Engineer: A methionine on the target, cytochrome b562 from Acinetobacter, sits where both helices of this 63-residue minibinder come to rest.

The target sequence is: MKRIGQMIGAITLSLAVQSVFAADLGQDMETLENNYELFQETQNTQQALSALIAMQKAVLDAKQSIPMKLIGQPDSSPEVLGYRKALDSLNTELTQTLALVKAGNLQQAHEQAIPAIDSMRKTNHQKFR

The starting binder is: MSPNERLRLMLAEIKAEGALGLISPEQYEEKLRAHEELRKELIKIHGPKGMGWLFGSDSDDDQ

Folding the sequences together gives this model.
């Protein structure tokens, strides 16, 4: 006797509920990753702008959240402050990069932003692993 | 409401109830244990993506 279809239906519903949590931190990180890849690869100004704007929105959304690993810590804790400061640093870079792309300087935007963002990721991966 | 915000608000409510004496010490400990169990389960579902691309992924750490 196999009632796997009924169990699969219930599991699928739970996954759909996770999709409704579009503001969760995991979704924000996937949005950042996908749009950063597009920004790195594109030579089209409008695609670059769209990718950077999507990244900036994901950063701002992530600031409304906190990693589950940090829940229970006060807002003044070094780890919570470091999390938010890292998001602020990325937002600052994205703002500067947007300005370069809007000014028609896509090549300069790539040359400045990619090393800066890669360096931020490297530092953050060491701090928060 | 995100799972992260739900967990944070639940913990804040438990601590407020305890500080205000609205629940017994036994109820306080039971609520903390239940909250921690929920946090652990949600970390299993969301945790690798929760630290993700910017901060490091437990499942995607490239070394």
């Amino acid at each position: 006797m196999k009632r796997i279809g009924q169990m699969i239906g219930a599991i699928t519903l739970s996954l759909a509920v996770q999709s409704v949590f579009a503001a969760d931190l995991g979704q924000d990180m996937e949005t950042l990753e996908n749009n950063y890849e597009l920004f790195q690869e594109t030579q089209n100004t409008q695609q670059a702008l769209s990718a950077l704007i999507a990244m900036q929105k994901a950063v701002l959304d992530a600031k409304q959240s906190i990693p589950m690993k940090l829940i229970g810590q006060p807002d003044s804790s070094p780890e919570v402050l470091g999390y938010r400061k890292a998001l602020d640093s990325l937002n600052t870079e994205l703002t500067q990069t947007l300005a370069l792309v809007k000014a028609g300087n896509l090549q300069q935007a790539h040359e400045q932003a990619i090393p800066a963002i890669d360096s931020m990721r490297k530092t953050n991966h060491q701090k928060f692993r | 409401m995100s799972p992260n915000e739900r967990l944070r608000l639940m913990l804040a409510e438990i601590k407020a109830e305890g500080a205000l004496g609205l629940i017994s010490p036994e109820q306080y400990e039971e609520k903390l244990r239940a909250h921690e169990e929920l946090r652990k389960e949600l970390i299993k579902i969301h945790g690798p993506k929760g630290m993700g691309w910017l901060f490091g992924s437990d499942s995607d750490d490239d070394q």

How does binder change F55→R affect recognition of the target?

Analyst: All the structures and outcomes here are computed, not measured. Predicted recognition suffers. In the binder's tail loop, F55 nestles among target M29, Y83, A86, L87, N124 and F128. Arginine gives no reliable pose, probably because this largely nonpolar pocket suits a charge poorly.

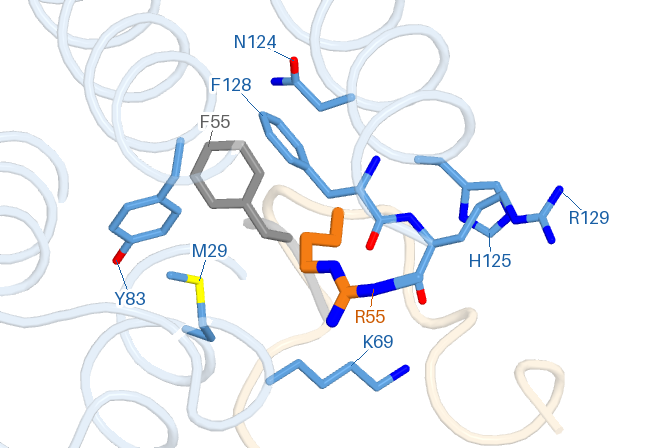
Binder F55→R, with the old side chain gray, the new one orange, and target residues including M29, Y83 and F128 blue. The close-ups each come from a single predicted structure, whose polar contacts are dashed; the discussion ignores those that don't recur across predictions.

Engineer: Estimate whether K15→R improves, impairs or maintains binding.

Analyst: It likely improves binding. In the binder's first helix, K15 only grazes target G72, whereas arginine hydrogen-bonds to that residue's backbone, perhaps thanks to its longer reach. This design becomes the current lead, on which the next change is made.

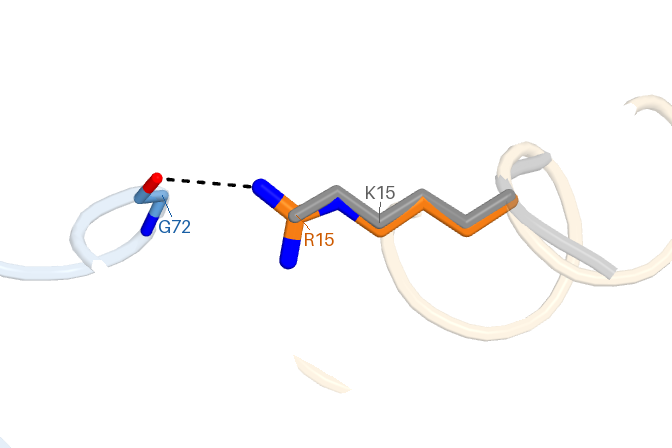
Binder K15→R beside target G72, with the old binder laid onto the new pose.

Engineer: Does L42→Q impair binding?

Analyst: No, predicted binding is left intact. Either side chain lies against the methionine, target M68, from the binder's second helix. Binder R39 gains contact with target I71 without evident benefit, and the current lead keeps leucine.

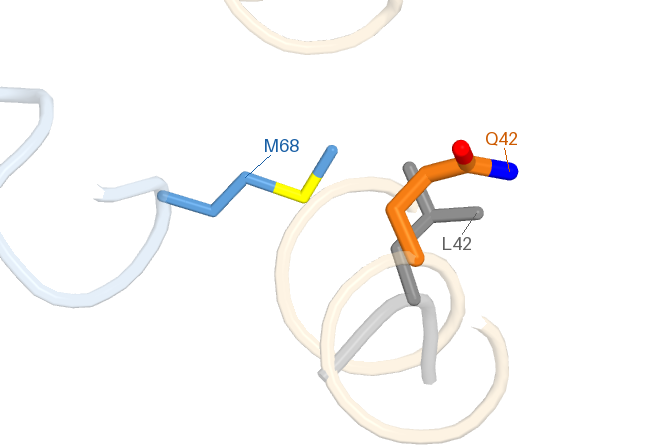
Binder L42→Q beside target M68.

Engineer: Classify L7→V as affinity-enhancing, affinity-reducing or neutral.

Analyst: Affinity-reducing, as modelled. L7 reaches from the first helix to target M68 and I71. Valine leaves the pose uncertain, possibly because it is shorter and less suited to a helix.

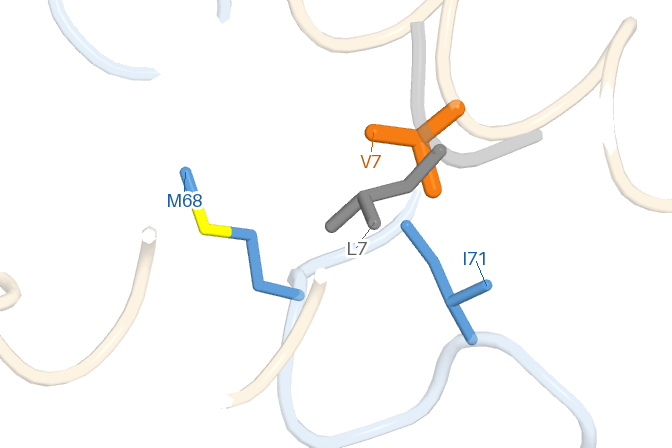
Binder L7→V laid onto the earlier pose, with target M68 and I71.

Engineer: Help me understand what H35→L does to recognition.

Analyst: Recognition is predicted to suffer. H35, in the second helix, only brushes target I71, yet the leucine design has no dependable pose. So faint a contact doesn't explain the loss.

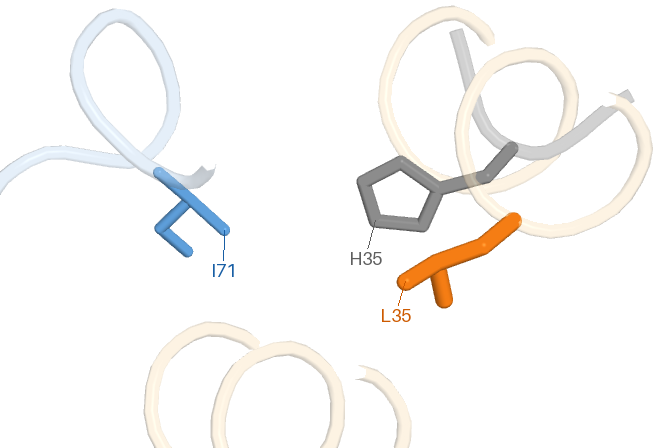
Binder H35→L near target I71.

Engineer: What is your estimate for L42→M?

Analyst: It likely maintains binding. Methionine preserves the nonpolar contact with target M68, while target I71 gains packing from binder R39 and loses it from binder R8. The current lead stands.

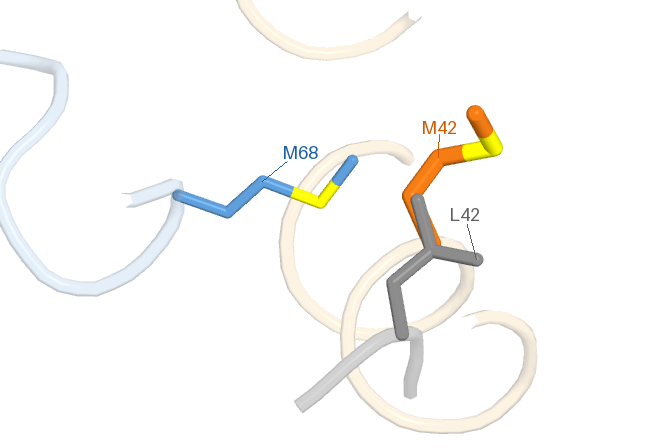
Binder L42→M beside target M68.

Engineer: Does N4→S impair binding?

Analyst: Yes, predicted binding is impaired. N4, early in the first helix, hydrogen-bonds to the backbone of target I66 and touches target M68. Serine may be too short to do likewise, though its pose is too uncertain to tell.

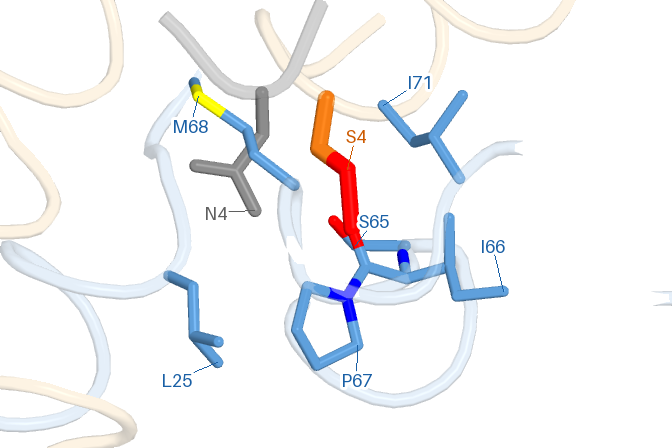
Binder N4→S near target S65, I66 and M68.

Engineer: How would you classify P3→W?

Analyst: Neutral, by prediction. Proline rests against target M68 from the start of the first helix. Tryptophan hardly meets it, but binder M10 gains contact with target I11, which may compensate. Proline stays.

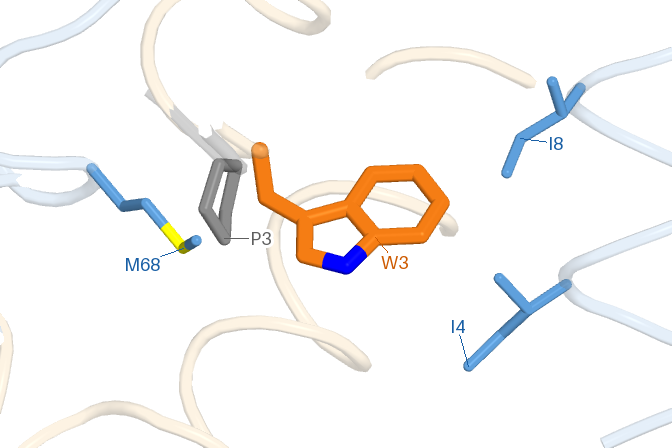
Binder P3→W with target I4, I8 and M68, the old binder laid onto the new pose.

Engineer: How does recognition respond to S2→L?

Analyst: It suffers in the prediction. Binder S2, in the opening loop, touches target D24. Leucine also reaches target A23, but binder R8 loses its packing against target I71, so added bulk may disturb the neighbouring helix.

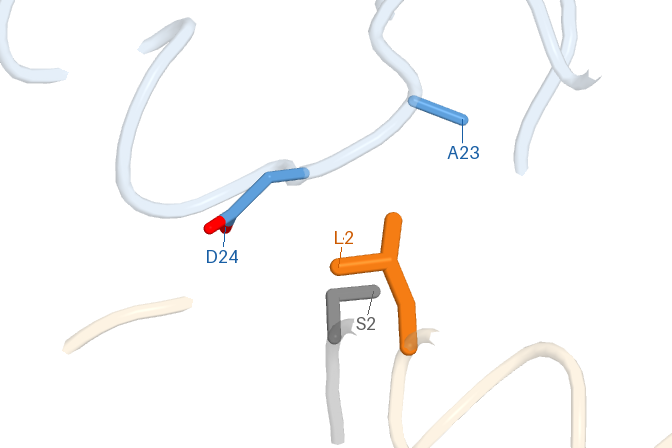
Binder S2→L beside target A23 and D24.

Engineer: Estimate the effect of G50→E.

Analyst: It likely improves binding. Glycine, late in the second helix, scarcely reaches target L25. Glutamate lies against target L25, P67 and M68 and hydrogen-bonds to the M68 backbone, apparently filling unused space. Binder W53 also gains contact with target M55 and L90. E50 joins R15 in the current lead.

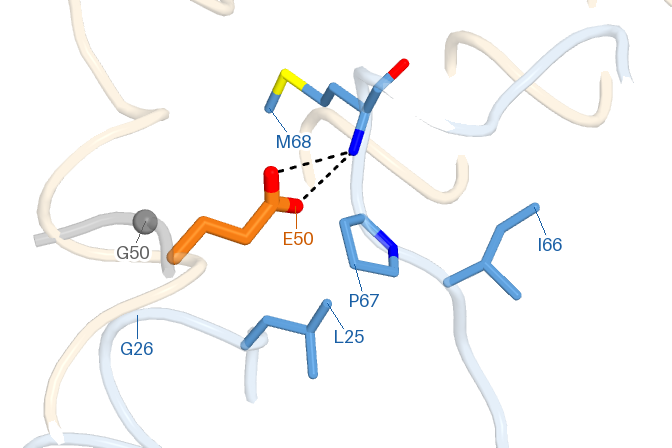
Binder G50→E among target L25, P67 and M68.

Engineer: On this background, does L42→Q impair binding?

Analyst: No, it greatly improves predicted binding. Glutamine meets target M68 as leucine does, while binder R8 gains packing against target S65 and binder P3 leaves target M68. Those shifts hardly explain so large a gain. Since the same change is neutral with binder G50, its benefit seems to depend on E50. The current lead takes Q42.

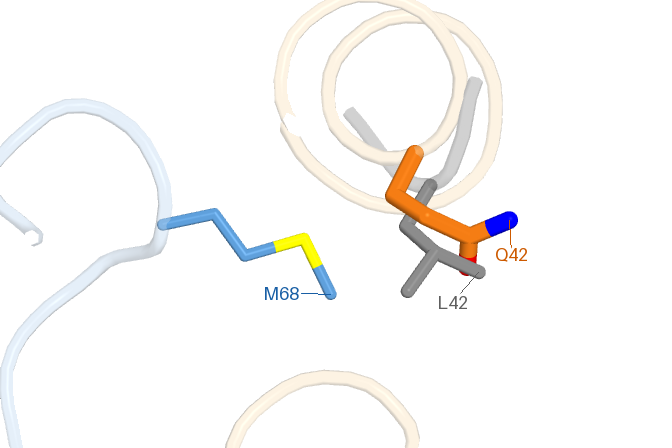
Binder L42→Q beside target M68.

Engineer: Classify R8→D.

Analyst: Strongly affinity-reducing, as computed. From the first helix, R8 hydrogen-bonds to target S65 and leans on both it and target I71. Aspartate merely skims I71. It is shorter and oppositely charged, and either difference could matter.

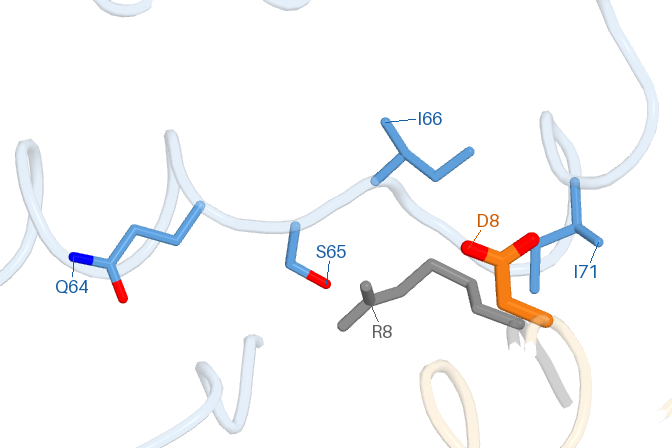
Binder R8→D near target S65 and I71.

Engineer: I wonder what R15→V does to recognition.

Analyst: Predicted recognition suffers. The hydrogen bond to the backbone of target G72 disappears, and valine, with no side-chain donor, finds no lasting contact. That supports a need for a long donor here.

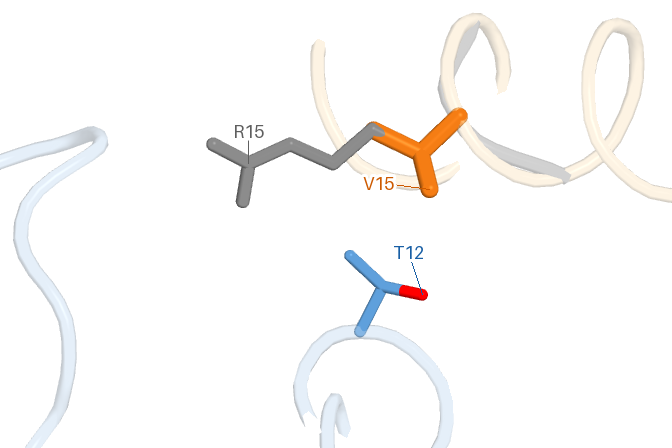
Binder R15→V with target T12, the old binder laid onto the new pose.

Engineer: Would you expect Q42→I to improve, impair or maintain binding?

Analyst: It likely impairs binding. Isoleucine still touches target M68, but binder H46 no longer does, and binder S2 loses a hydrogen bond to the backbone of target A23. Branching next to the backbone, which leucine, methionine and glutamine all lack, may fit this helix poorly.

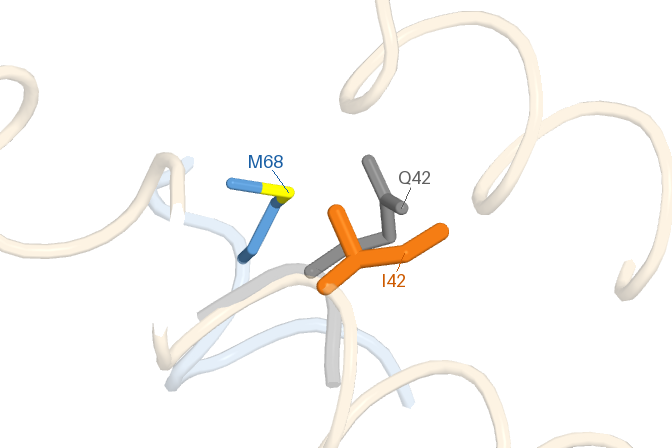
Binder Q42→I beside target M68.

Engineer: Does G56→E impair binding?

Analyst: Yes, modelled binding is impaired. In the current lead this tail glycine only grazes target H125. Glutamate adds just a glancing contact with target R129, and binder S2 loses its bond to target A23. The loop may need glycine's flexibility.

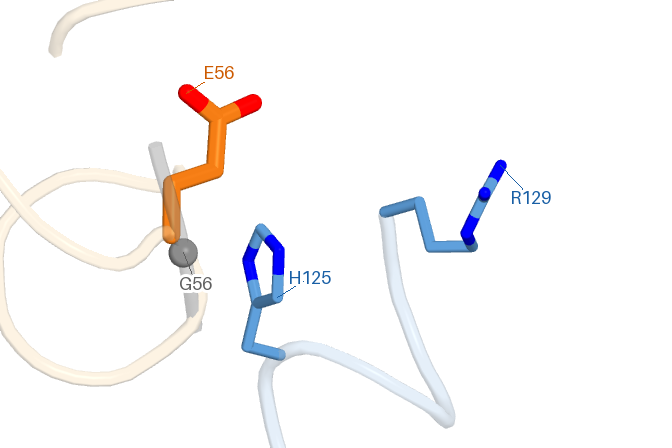
Binder G56→E near target H125 and R129.

Engineer: Which class does N4→F fall into?

Analyst: Sharply affinity-reducing, by prediction. Binder N4 now hydrogen-bonds to target S65 as well as the I66 backbone. Phenylalanine lies against target I66, M68 and I71, but its ring cannot make those bonds. Although binder E5 gains contact with target A22, binder S2 loses its bond to target A23, and binder R8 its packing against target S65 and I71.

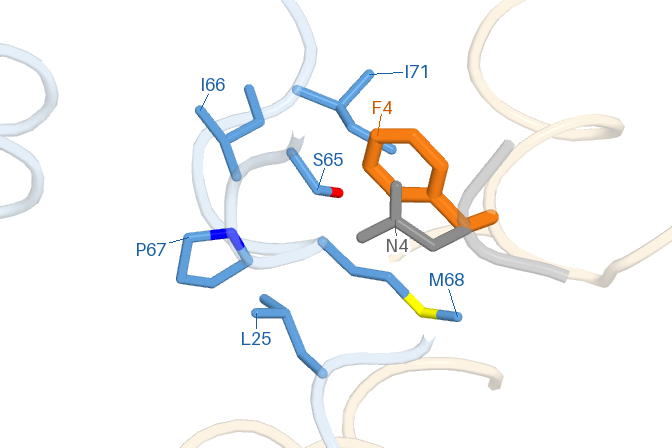
Binder N4→F among target S65, I66, M68 and I71.

Engineer: What happens to recognition with S2→W?

Analyst: It is predicted to suffer badly. Tryptophan trades serine's bond to the target backbone at A23 for one at A22, and spreads over target A22, A23 and D24. Meanwhile binder N4 loses packing against target M68, and binder R8 against target S65. As with leucine, bulk here seems to unsettle the first helix.

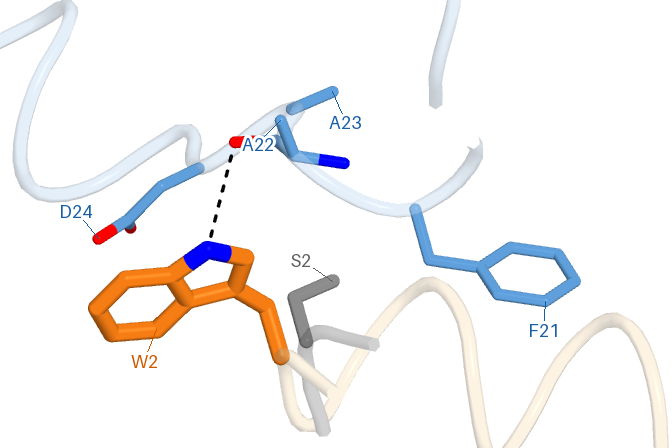
Binder S2→W beside target A22, A23 and D24.

Engineer: Estimate the effect of N4→L.

Analyst: It likely impairs binding severely. Leucine touches target L25, M68 and I71 but forfeits the hydrogen bonds to target S65 and I66. It is close to asparagine in size, so together with serine and phenylalanine it suggests that this position needs both polarity and suitable reach.

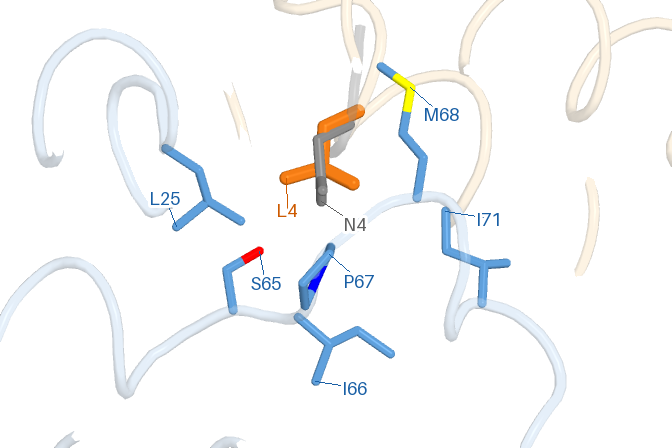
Binder N4→L among target L25, S65, I66 and M68.

Engineer: Which design is best overall?

Analyst: The one carrying K15→R, G50→E and L42→Q. Its predicted binding is far better than the starting binder's, and its interface is modelled with confidence.

Its sequence is: MSPNERLRLMLAEIRAEGALGLISPEQYEEKLRAHEELRKEQIKIHGPKEMGWLFGSDSDDDQ

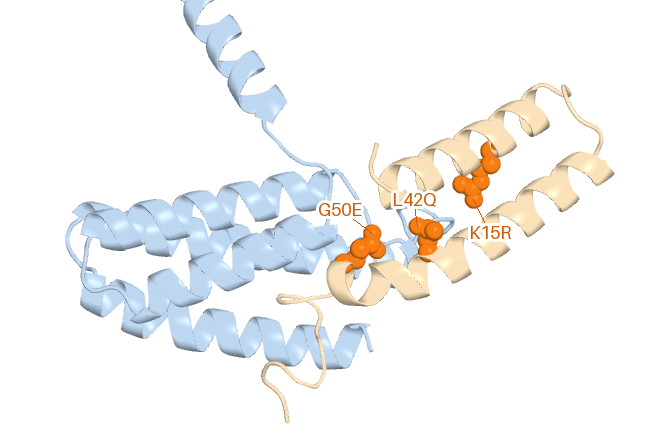
The final complex, with the target pale blue, the binder pale orange, and side chains that differ from the start as orange spheres.

Engineer: What does this target want from a binder?

Analyst: The predictions favor packing around target M68 and I71, bordered by hydrogen bonds, many to the target's backbone. Binder L7 supplies nonpolar bulk, and N4 an amide for target S65 and I66. Binder R8 and R15 provide long donors for target S65 and G72, respectively. On the second helix, E50 reaches target L25, P67 and M68, and glutamine is preferred at binder position 42 once E50 is present.

In the binder's tail, the predictions favor aromatic F55 over arginine in the pocket lined by target M29, Y83 and F128. Binder W53 and L54 add nonpolar packing, though no change tests them. The predictions also favor keeping binder H35 and G56, and avoiding bulk at position 2, isoleucine at 42, and the short replacements tried at 7, 8 and 15. At position 4, nonpolar contact appears to be a poor substitute for asparagine's hydrogen bonds.